# Questions and Answers on a Binder for a DUF3791 Domain-Containing Protein

The target is a DUF3791 domain-containing protein from Bacteroidales.

Target sequence: MTPIHDEAYHAILEAKYARIINEISQMHSVSLEDAMDIFYNSPLLPLLEEGVADLHCRSDKYLAEEIWREQGQGTGMK

Starting design, an antibody Fv with heavy chain (H:) and light chain (L:), each numbered sequentially; target residues carry no prefix: VH: EVQLQQSGPELVKPGASVKMSCKASGYDFTQYSSHWVKQKPGQGLEWIGYISQAYRVIKYNEKFKGKATLTSDKSSSTAYMELSSLTSEDSAVYYCARLRLWDYWGQGTLVTVSA VL: DIVMTQSPATLSVTPGDRVSLSCRASQSVGNILHWYRQKSHESPRLLIKYANRLYSGIPSRFSGSGSGSDFTLSINSVEPEDVGVYYCQNARSGPHTFGSGTKLEIK

Here is the predicted structure of the unmutated complex.
């Protein structure tokens, strides 16, 4: 089955990104601007875009924590 | 303070390969991606690709697949780019940059391919 | 790839002028667009992130506006040290394409 990256899929993914950014901001008490910097500079983002290991299907909170842990001192996914 | 120190200029012959380096300091190299950018004299900026040390992911701009090879060495906090099968079109300044704050670029490595 | 188109290619101004530089994306990039200035023989420097957020340490005479596919960088009162080439960048995921640049010169 070939992945489909049409306009509707793109809009759904962008909405998910906004939710992840909000989760980072709320869960860790940082500004939305700081959360955006954390998210868009995350090495996880390219994996989300490509659907590697179905990361785009993981919960917003799970992904927010993974991204937060990266910027601290943790390694990537386990 | 964050610094990205790139290797010095290279004068090379057509058909050869060149490997340049970008040494990082002032941050945890293993938690960031390294990006590479090409700039021919008097021209704009062209993204080559990145290497994610944290996830061991390498992504290339399609234009540079087969031309550029990105690697890194965690123990020396150094990212590398090798350019193969050099032609005069490869003569340019090559920058490395760190994602996270978008404000940290190396000073550039000049590659001159002499015909 | 998202093509970033900048205009004008060159802008010659007198110190104190208010100037505006245009950047258009071939597809929407939302507000995930950055602006850089490159002075002669230097690497690019970040000026504005996310279309309108001034980077720390950048003078307040710089500002950005726009979203989606049309963006503007404004300099309220140009100073001599502002000469250089200004680039916009699609910083949304995917190819991080740059605009062709606008060269700012002092008359």
């Amino acid at each position: 089955m070939t992945p489909i990256h049409d306009e509707a899929y793109h809009a759904i993914l962008e909405a998910k990104y906004a939710r992840i950014i909000n989760e980072i901001s709320q869960m860790h008490s940082v500004s939305l601007e700081d959360a955006m910097d954390i998210f868009y500079n995350s090495p996880l983002l390219p994996l989300l875009e490509e659907g590697v290991a179905d990361l785009h299907c993981r919960s917003d909170k799970y992904l927010a924590e993974e991204i937060w842990r990266e910027q601290g001192q943790g390694t990537g996914m386990k | 303070e964050v610094q990205l120190q790139q290797s010095g200029p290279e004068l090379v012959k057509p058909g050869a390969s060149v490997k340049m380096s970008c040494k990082a300091s002032g941050y945890d190299f293993t938690q960031y991606s390294s990006h590479w950018v090409k700039q021919k004299p008097g021209q704009g900026l062209e993204w080559i690709g990145y290497i994610s040390q944290a996830y061991r992911v390498i992504k290339y701009n399609e234009k540079f697949k087969g031309k550029a090879t990105l690697t890194s060495d965690k123990s020396s906090s150094t990212a590398y780019m090798e350019l193969s099968s050099l032609t005069s079109e490869d003569s340019a300044v090559y920058y490395c940059a760190r994602l996270r704050l978008w404000d940290y670029w190396g000073q550039g490595t000049l590659v001159t391919v002499s015909a | 790839d998202i093509v970033m188109t900048q205009s004008p290619a060159t802008l010659s101004v007198t110190p104190g002028d208010r100037v505006s530089l245009s950047c258009r994306a071939s597809q929407s990039v939302g507000n995930i667009l950055h602006w850089y200035r490159q002075k002669s023989h230097e690497s690019p420097r970040l000026l504005i992130k996310y279309a309108n957020r001034l980077y720390s340490g950048i003078p307040s005479r710089f500002s950005g506006s726009g979203s989606g596919s049309d963006f503007t960088l404004s300099i309220n009162s140009v100073e001599p040290e502002d000469v250089g080439v200004y680039y916009c960048q699609n910083a949304r995921s995917g190819p991080h394409t740059f605009g062709s640049g606008t060269k700012l010169e002092i008359k």

Everything said here about structure and binding comes from computational prediction, not from measurement.

## H:Gln31Ile with L:Ser93Leu

Q: The first template is the starting design. H:Gln31 sits in CDR-H1 and L:Ser93 in CDR-L3, but the model gives no settled pose, so their contacts cannot be read. One mutation swaps a polar amide for a branched hydrocarbon, and the other swaps a small hydroxyl for a larger greasy chain. Would H:Gln31Ile plus L:Ser93Leu be a predicted gain or loss for binding to the target?

A: A loss, by prediction. The new pose is just as unsettled, so no contact explains the result, and the pair cannot be split into a harmful and a harmless half. The template stays as it is.

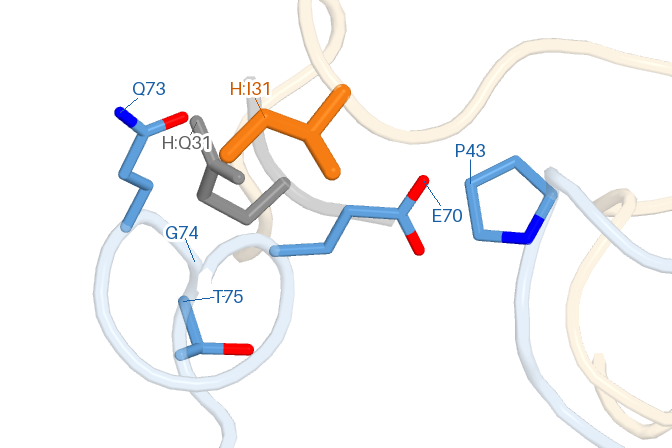
Close-up of H:Gln31Ile near target residues Pro43, Glu70, Gln73, Gly74 and Thr75, with the old side chain in gray, the new one in orange and the target's residues in blue. Only one of the repeated predictions is pictured each time, with dashes for its possible hydrogen bonds; the text goes by what most predictions agree on, which may be fewer bonds.

## H:Tyr50Lys

Q: H:Tyr50 lies in CDR-H2. Its partners on the target are still unknown, because the template has no reliable pose. The mutation replaces an aromatic ring with a flexible, positively charged chain. If the H:Tyr50Lys variant were made, would it be predicted to lose grip on the target?

A: Yes, its predicted grip loosens. The new pose is no easier to read than the old one. One possible reason is that a charged lysine is a poor stand-in for a ring if this position faces a nonpolar surface, but the model shows no contact here to confirm that. The template is unchanged.

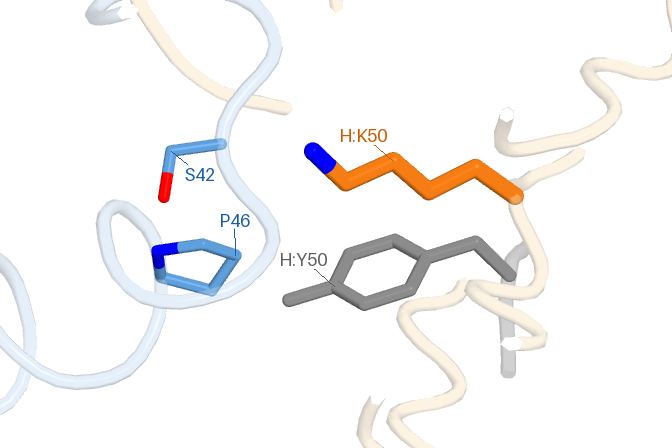
Close-up of H:Tyr50Lys near target residues Ser42 and Pro46.

## H:Gln31Lys with L:Gly94His

Q: Here is H:Gln31 of CDR-H1 again, this time becoming a positive lysine, while L:Gly94 in CDR-L3 gains an imidazole ring where it had no side chain at all. What either residue touches in the template remains unclear. Will the pair H:Gln31Lys and L:Gly94His let the binder engage the target more strongly, as far as prediction goes?

A: No, about as strongly. With no dependable pose before or after, the contacts cannot say whether both changes are harmless or whether one offsets the other. The design brings no predicted improvement, so the template is kept.

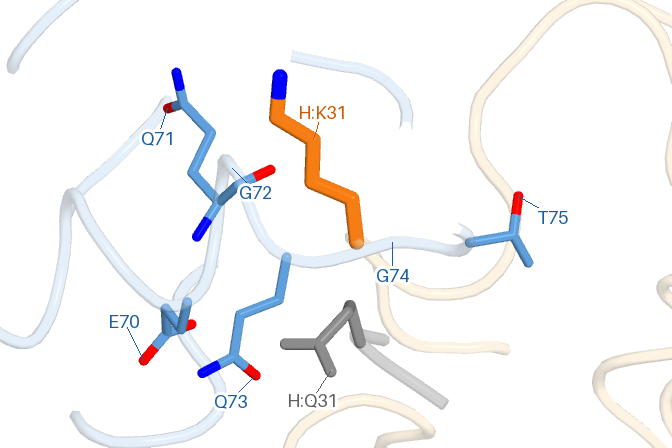
Close-up of H:Gln31Lys near target residues Glu70, Gln71, Gly72, Gln73, Gly74 and Thr75.

## H:Tyr55Trp

Q: H:Tyr55 is another CDR-H2 tyrosine whose contacts cannot yet be read. Tryptophan keeps the aromatic character but is bulkier, and it loses the phenol hydroxyl. Would you expect H:Tyr55Trp to loosen this binder's predicted hold on the target?

A: Yes, the hold is predicted to loosen. The pose remains uncertain, so any reason is tentative: the larger ring system may simply not fit where tyrosine does. The template does not change.

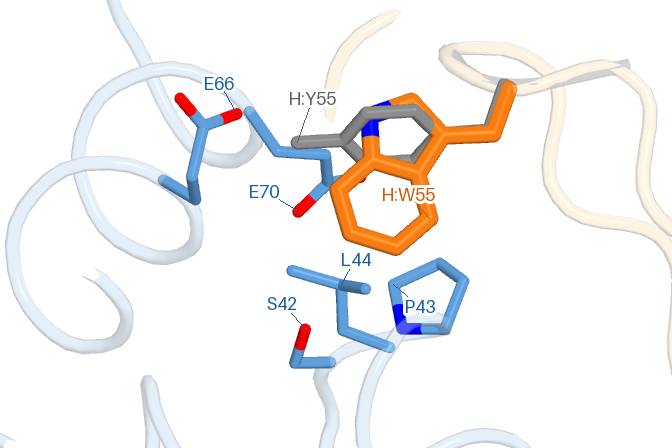
Close-up of H:Tyr55Trp, with the old binder laid onto the new pose, near target residues Ser42, Pro43, Leu44, Glu66 and Glu70.

## H:Arg100Ala

Q: H:Arg100 is in CDR-H3, and its partners are hidden by the same lack of a trustworthy pose. Alanine removes both its positive charge and nearly all its reach. What verdict would you predict for H:Arg100Ala in binding the target?

A: Unfavourable; predicted binding goes down. No contacts can be compared, but the target is rich in acidic residues, so losing a long positive side chain plausibly costs an attraction. The arginine stays in the template.

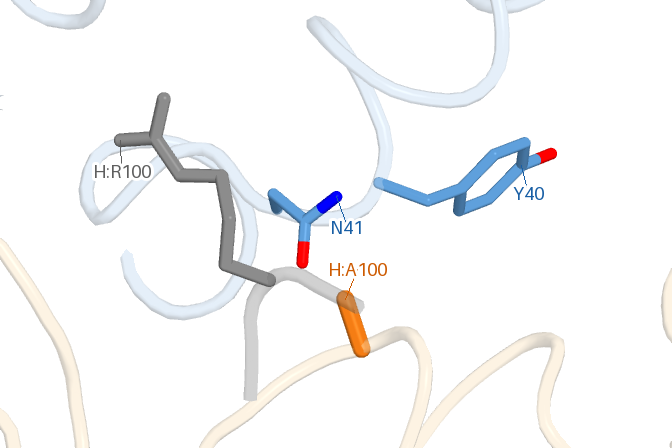
Close-up of H:Arg100Ala, with the old binder laid onto the new pose, near target residues Tyr40 and Asn41.

## H:Tyr55Ser with L:Tyr50Asn

Q: This design shortens two tyrosines at once: H:Tyr55 in CDR-H2 becomes serine, and L:Tyr50 in CDR-L2 becomes asparagine. Both rings go, and small polar groups take their place. The template still gives no firm contacts for either. Would the pair be a predicted gain or loss for binding to the target?

A: A loss, by prediction. The new pose is no more certain. Two aromatic surfaces vanish together, which may well cost packing, but the design cannot show which ring matters more. Both tyrosines remain in the template.

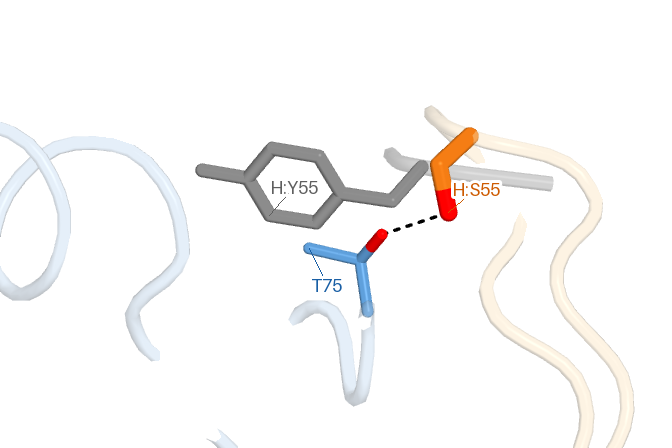
Close-up of H:Tyr55Ser, with the old binder laid onto the new pose, near target residue Thr75.

## H:Trp102Met

Q: H:Trp102 is a large aromatic residue in CDR-H3, and what it touches cannot be told. Methionine is slimmer and more flexible, though still nonpolar. If H:Trp102Met were made, would the binder be predicted to lose grip on the target?

A: No, its predicted grip tightens. H:Met102 itself makes no lasting contact with the target, so the contacts do not explain the gain. Relief from the bulk of tryptophan is a possibility, no more. This design becomes the new template, and its successors carry H:Met102.

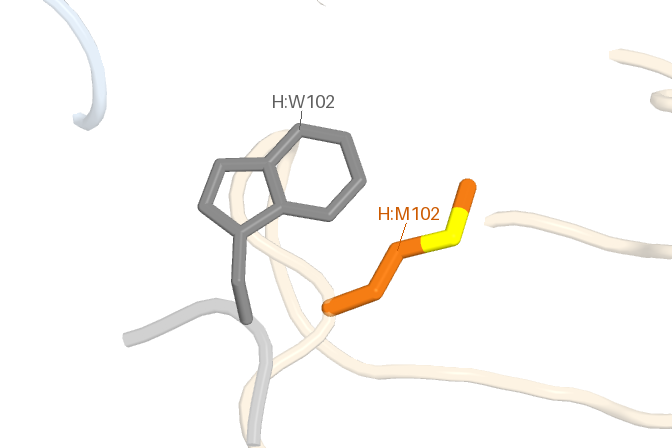
Close-up of H:Trp102Met, with the old binder laid onto the new pose and no target residue close enough to be drawn.

## H:Leu99Asn with H:Leu101Asn

Q: Two CDR-H3 leucines now change to asparagine. In the template, H:Leu99 rests against Asn41 of the target, and H:Leu101 only grazes the same residue. Will H:Leu99Asn together with H:Leu101Asn let the binder engage the target more strongly, by prediction?

A: Yes, more strongly. H:Asn99 still leans on Asn41, while H:Asn101 forms a hydrogen bond with Asp37. A likely reason is that polar amides suit these polar neighbours better than greasy leucines do. The mutations came together, so neither can claim the gain alone. Both enter the template.

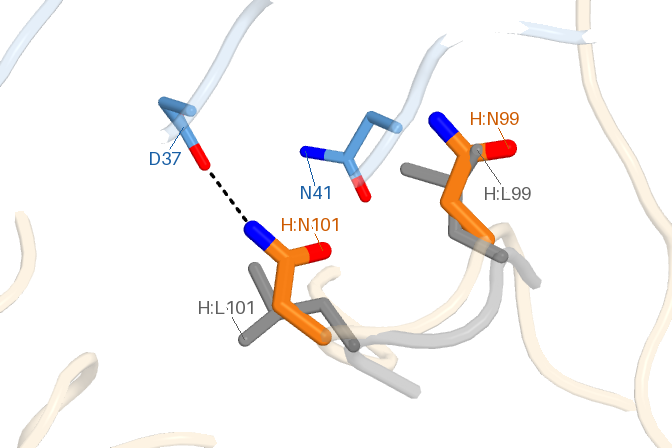
Close-up of H:Leu101Asn and H:Leu99Asn near target residues Asp37 and Asn41.

## L:Ile32Leu

Q: L:Ile32, in CDR-L1, packs against Tyr40 of the target. Leucine has the same number of carbons, branched differently. Would you expect L:Ile32Leu to loosen this binder's predicted hold on the target?

A: No, the predicted hold is unchanged. L:Leu32 keeps Tyr40 and adds Met36, but elsewhere H:Arg100 gives up its packing on Tyr40. One contact gained against one lost is consistent with a flat result, as is the near-identical chemistry. The template keeps isoleucine.

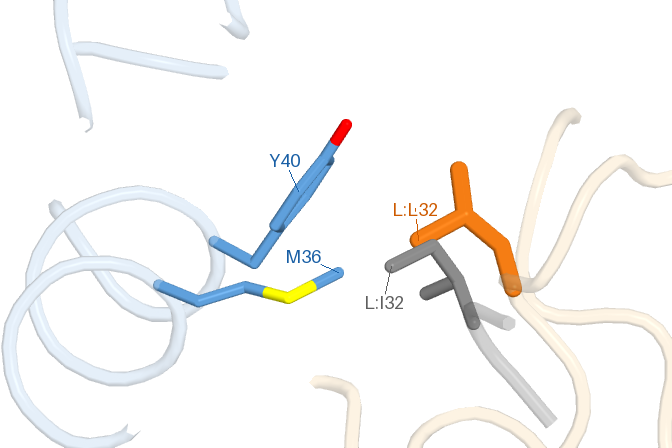
Close-up of L:Ile32Leu near target residues Met36 and Tyr40.

## L:Lys49Phe with L:Arg53Pro

Q: L:Lys49 is a framework residue that forms a salt bridge with Asp37. L:Arg53, in CDR-L2, packs on Glu33, hydrogen-bonds to that residue's backbone and pairs its charge with Asp34. The design replaces the lysine with phenylalanine and the arginine with proline. What verdict would you predict for the pair in binding the target?

A: Strongly unfavourable; predicted binding drops a long way. The pose itself becomes unreliable, so no new contacts can be named. The likely reason is charge: two positive side chains that faced acidic residues are gone. How the damage divides between them is unknown. The template keeps both basic residues.

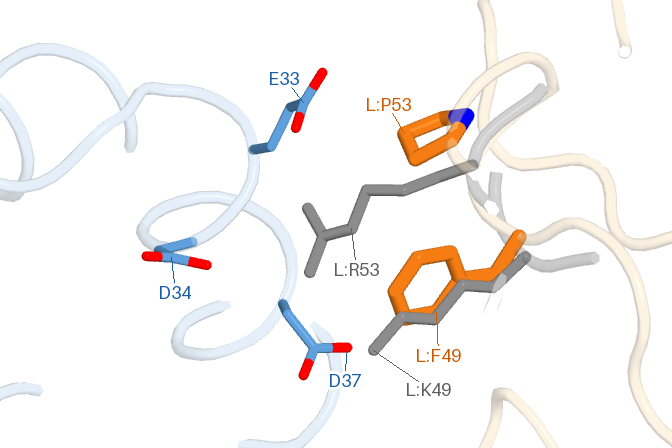
Close-up of L:Arg53Pro and L:Lys49Phe near target residues Glu33, Asp34 and Asp37.

## H:Ala54Asp with H:Arg100Asn

Q: H:Ala54 in CDR-H2 packs on Pro43. H:Arg100 in CDR-H3, whose contacts can now be read, packs on Tyr40 and Leu45, hydrogen-bonds to the backbone of Tyr40 and forms a salt bridge with Glu49. The first becomes a negative aspartate, the second a neutral asparagine. Would the two together be a predicted gain or loss for binding?

A: A loss, by prediction. H:Asp54 holds nothing steadily, and H:Asn100 keeps only the hydrogen bond to the Tyr40 backbone. The pose shifts: H:Arg56 gains a salt bridge with Glu70, but H:Tyr55 lets go of Pro43 and Leu47, and L:Asn31 lets go of Met36. The missing charge pair with Glu49 probably contributes, though H:Ala54Asp may share the blame. The template stands.

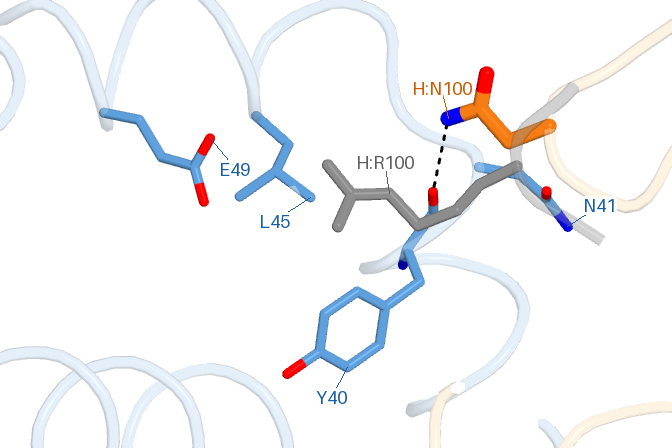
Close-up of H:Arg100Asn near target residues Tyr40, Asn41, Leu45 and Glu49.

## H:Tyr32Arg with L:Ser93Leu

Q: H:Tyr32 in CDR-H1 and L:Ser93 in CDR-L3 both lack steady contact with the target. The first now becomes a long, positive arginine. The second becomes leucine, a mutation met earlier beside a different partner. If this variant were made, would it be predicted to lose grip on the target?

A: No, its predicted grip tightens. H:Arg32 lightly meets Asn41 and Gln71, and L:Leu93 packs on His10. L:Lys49 also packs on Asp37, while L:Asn31 loses Met36. Two idle positions now reach the target, which probably helps, but the share of each is unresolved. Both mutations join the template.

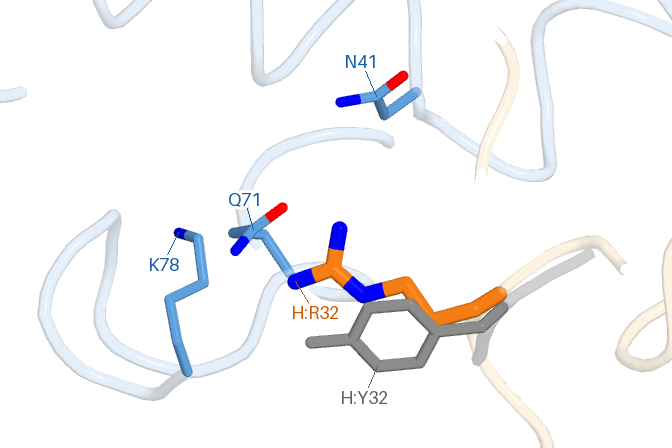
Close-up of H:Tyr32Arg near target residues Asn41, Gln71 and Lys78.

## L:Arg92Asn

Q: L:Arg92, in CDR-L3, packs on Glu14 and forms a salt bridge with it. Asparagine is shorter and uncharged, but can still hydrogen-bond. Will L:Arg92Asn let the binder engage the target more strongly, by prediction?

A: No, less strongly. L:Asn92 does hydrogen-bond to Glu14, yet the salt bridge is gone, and the backbone of H:Arg100 loses its hydrogen bond to Asn41. A neutral partner probably serves an acidic residue less well than a positive one. The template keeps the arginine.

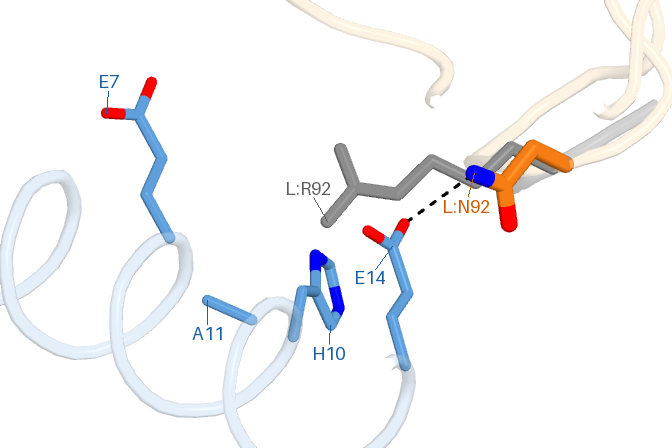
Close-up of L:Arg92Asn near target residues Glu7, His10, Ala11 and Glu14.

## H:Arg32Tyr with L:Arg53Ala

Q: This design returns H:Arg32 to its original tyrosine and cuts L:Arg53 down to alanine. In the template, H:Arg32 skims Asn41 and Gln71, while L:Arg53 packs on Glu33 and forms a salt bridge with it. Would you expect the pair to loosen the binder's predicted hold on the target?

A: Yes, it is predicted to loosen. H:Tyr32 finds no steady partner, and L:Ala53 still packs on Glu33 but cannot pair with its charge. Losing two positive side chains is a plausible cause, without showing which matters more. The template retains both arginines.

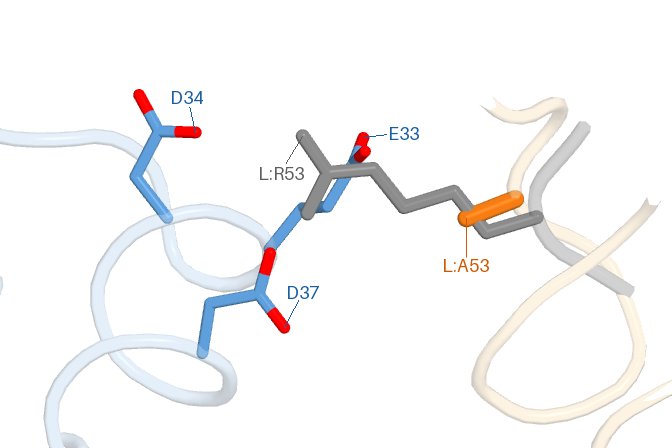
Close-up of L:Arg53Ala near target residues Glu33, Asp34 and Asp37.

## H:Tyr55His

Q: H:Tyr55 now has a readable role: it packs on Pro43, Leu44, Leu47 and Glu70, and hydrogen-bonds to Glu70. Histidine offers a smaller aromatic ring that can also hydrogen-bond. What verdict would you predict for H:Tyr55His in binding the target?

A: Neutral; predicted binding is flat. H:His55 still packs on Pro43 and Leu47 and keeps the hydrogen bond to Glu70, though it drops Leu44. Retaining both a ring and a polar group probably accounts for the tie. With no predicted gain, tyrosine stays in the template.

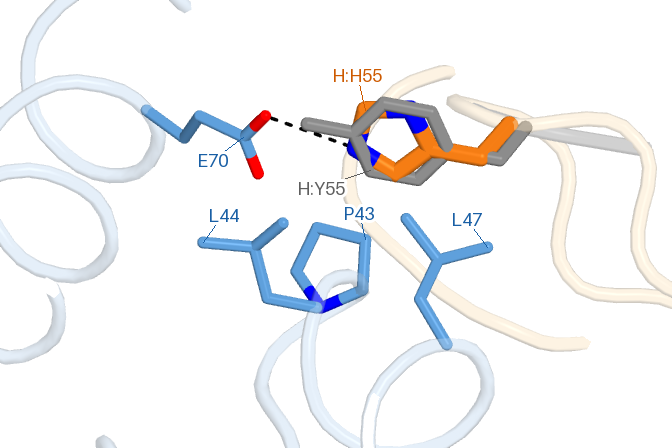
Close-up of H:Tyr55His near target residues Pro43, Leu44, Leu47 and Glu70.

## H:Tyr50Leu

Q: H:Tyr50, mutated to lysine earlier, is now seen to pack on Pro46. Leucine gives up the ring and hydroxyl for a compact, wholly nonpolar chain. Would H:Tyr50Leu be a predicted gain or loss for binding to the target?

A: A gain, by prediction. H:Leu50 still packs on Pro46, and two neighbours add contacts: H:Tyr55 with Glu66, and H:Lys59 with Pro46. A nonpolar side chain plausibly suits a proline, which also fits the poor result with lysine. The design becomes the template.

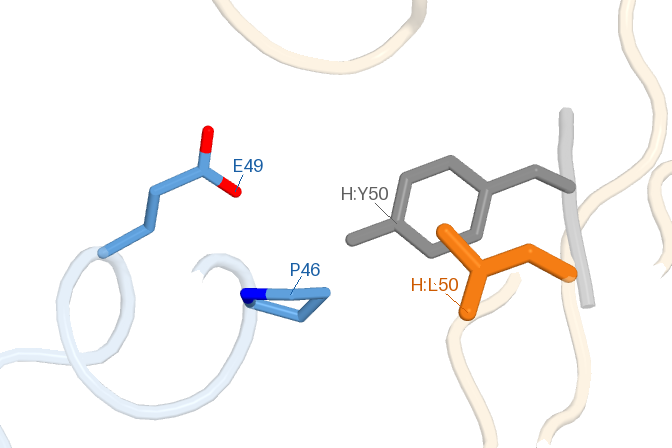
Close-up of H:Tyr50Leu near target residues Pro46 and Glu49.

## H:Arg32Gln with H:Val57Ile

Q: In the current template, H:Arg32 hydrogen-bonds to Gln71, and H:Val57 in CDR-H2 packs on Pro46 and Leu47. Glutamine would remove the charge at the first position, and isoleucine would add one carbon at the second. If both were made, would the binder be predicted to lose grip on the target?

A: Yes, its predicted grip loosens. H:Gln32 merely grazes Pro43, and H:Ile57 keeps Leu47 but not Pro46. H:Ser52 gains a hydrogen bond to the backbone of Pro43, while H:Tyr55 loses Glu66. The lost contacts probably outweigh the new one, but the two mutations cannot be judged separately. The template holds.

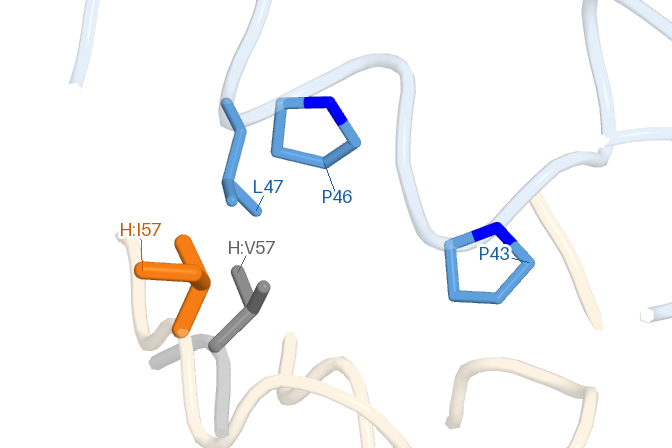
Close-up of H:Val57Ile near target residues Pro43, Pro46 and Leu47.

## The Design That Remains

The overall best is the H:Tyr50Leu design, which also carries H:Trp102Met, H:Leu99Asn, H:Leu101Asn, H:Tyr32Arg and L:Ser93Leu. It is predicted to bind far better than the starting design, and its modelled interface is now confident.

Final design: VH: EVQLQQSGPELVKPGASVKMSCKASGYDFTQRSSHWVKQKPGQGLEWIGLISQAYRVIKYNEKFKGKATLTSDKSSSTAYMELSSLTSEDSAVYYCARNRNMDYWGQGTLVTVSA VL: DIVMTQSPATLSVTPGDRVSLSCRASQSVGNILHWYRQKSHESPRLLIKYANRLYSGIPSRFSGSGSGSDFTLSINSVEPEDVGVYYCQNARLGPHTFGSGTKLEIK

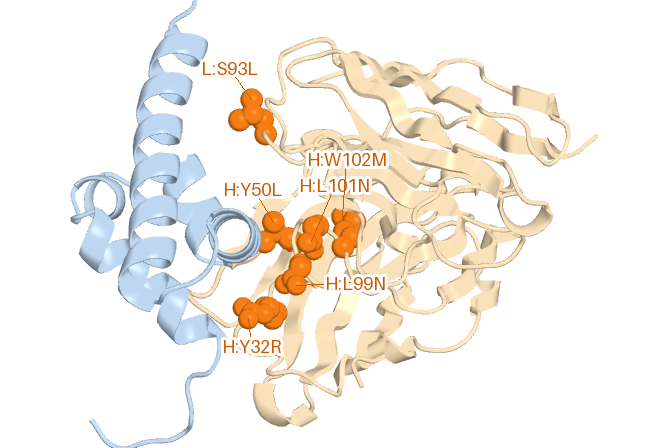
The whole final complex, with the target in pale blue, the binder in pale orange and the side chains that differ from the start as orange spheres.

## What This Target Wants from a Binder

Q: Which positions carry the predicted interface, and what does each need?

A: On the light chain, the predictions favour positive side chains facing acids: L:Lys49 with Asp37, L:Arg53 at Glu33 and L:Arg92 with Glu14. Only the arginine at L:92 is supported by a mutation made alone; the other two were always changed alongside something else. L:Tyr50 also packs on and hydrogen-bonds to Asp37, and L:Leu93 covers His10.

In CDR-H3, H:Arg100 deserves to stay: it pairs with Glu49, and both replacements tried are predicted to be worse, alanine on its own and asparagine in company. Asparagines at H:99 and H:101 suit Asn41 and Asp37, though they were tested only as a pair. Methionine beats tryptophan at H:102 for reasons the contacts do not reveal.

CDR-H2 covers the nonpolar patch around Pro43, Leu44, Pro46 and Leu47. There, H:50 favours leucine over tyrosine, and lysine does poorly. H:55 favours a modest ring with a polar group: tyrosine and histidine tie, while tryptophan falls short, as does serine in a paired design. H:Ala54 and H:Val57 fit as they are, with the caution that their replacements were never tried alone. At H:32, arginine reaches Gln71, and tyrosine and glutamine both accompany predicted losses, again in pairs.

Q: And what should be avoided?

A: The predictions advise against stripping positive charge from the side chains that face the target's acids, against placing a charge at H:50, and against extra bulk at H:55. An acid at H:54 is also suspect, though less certainly.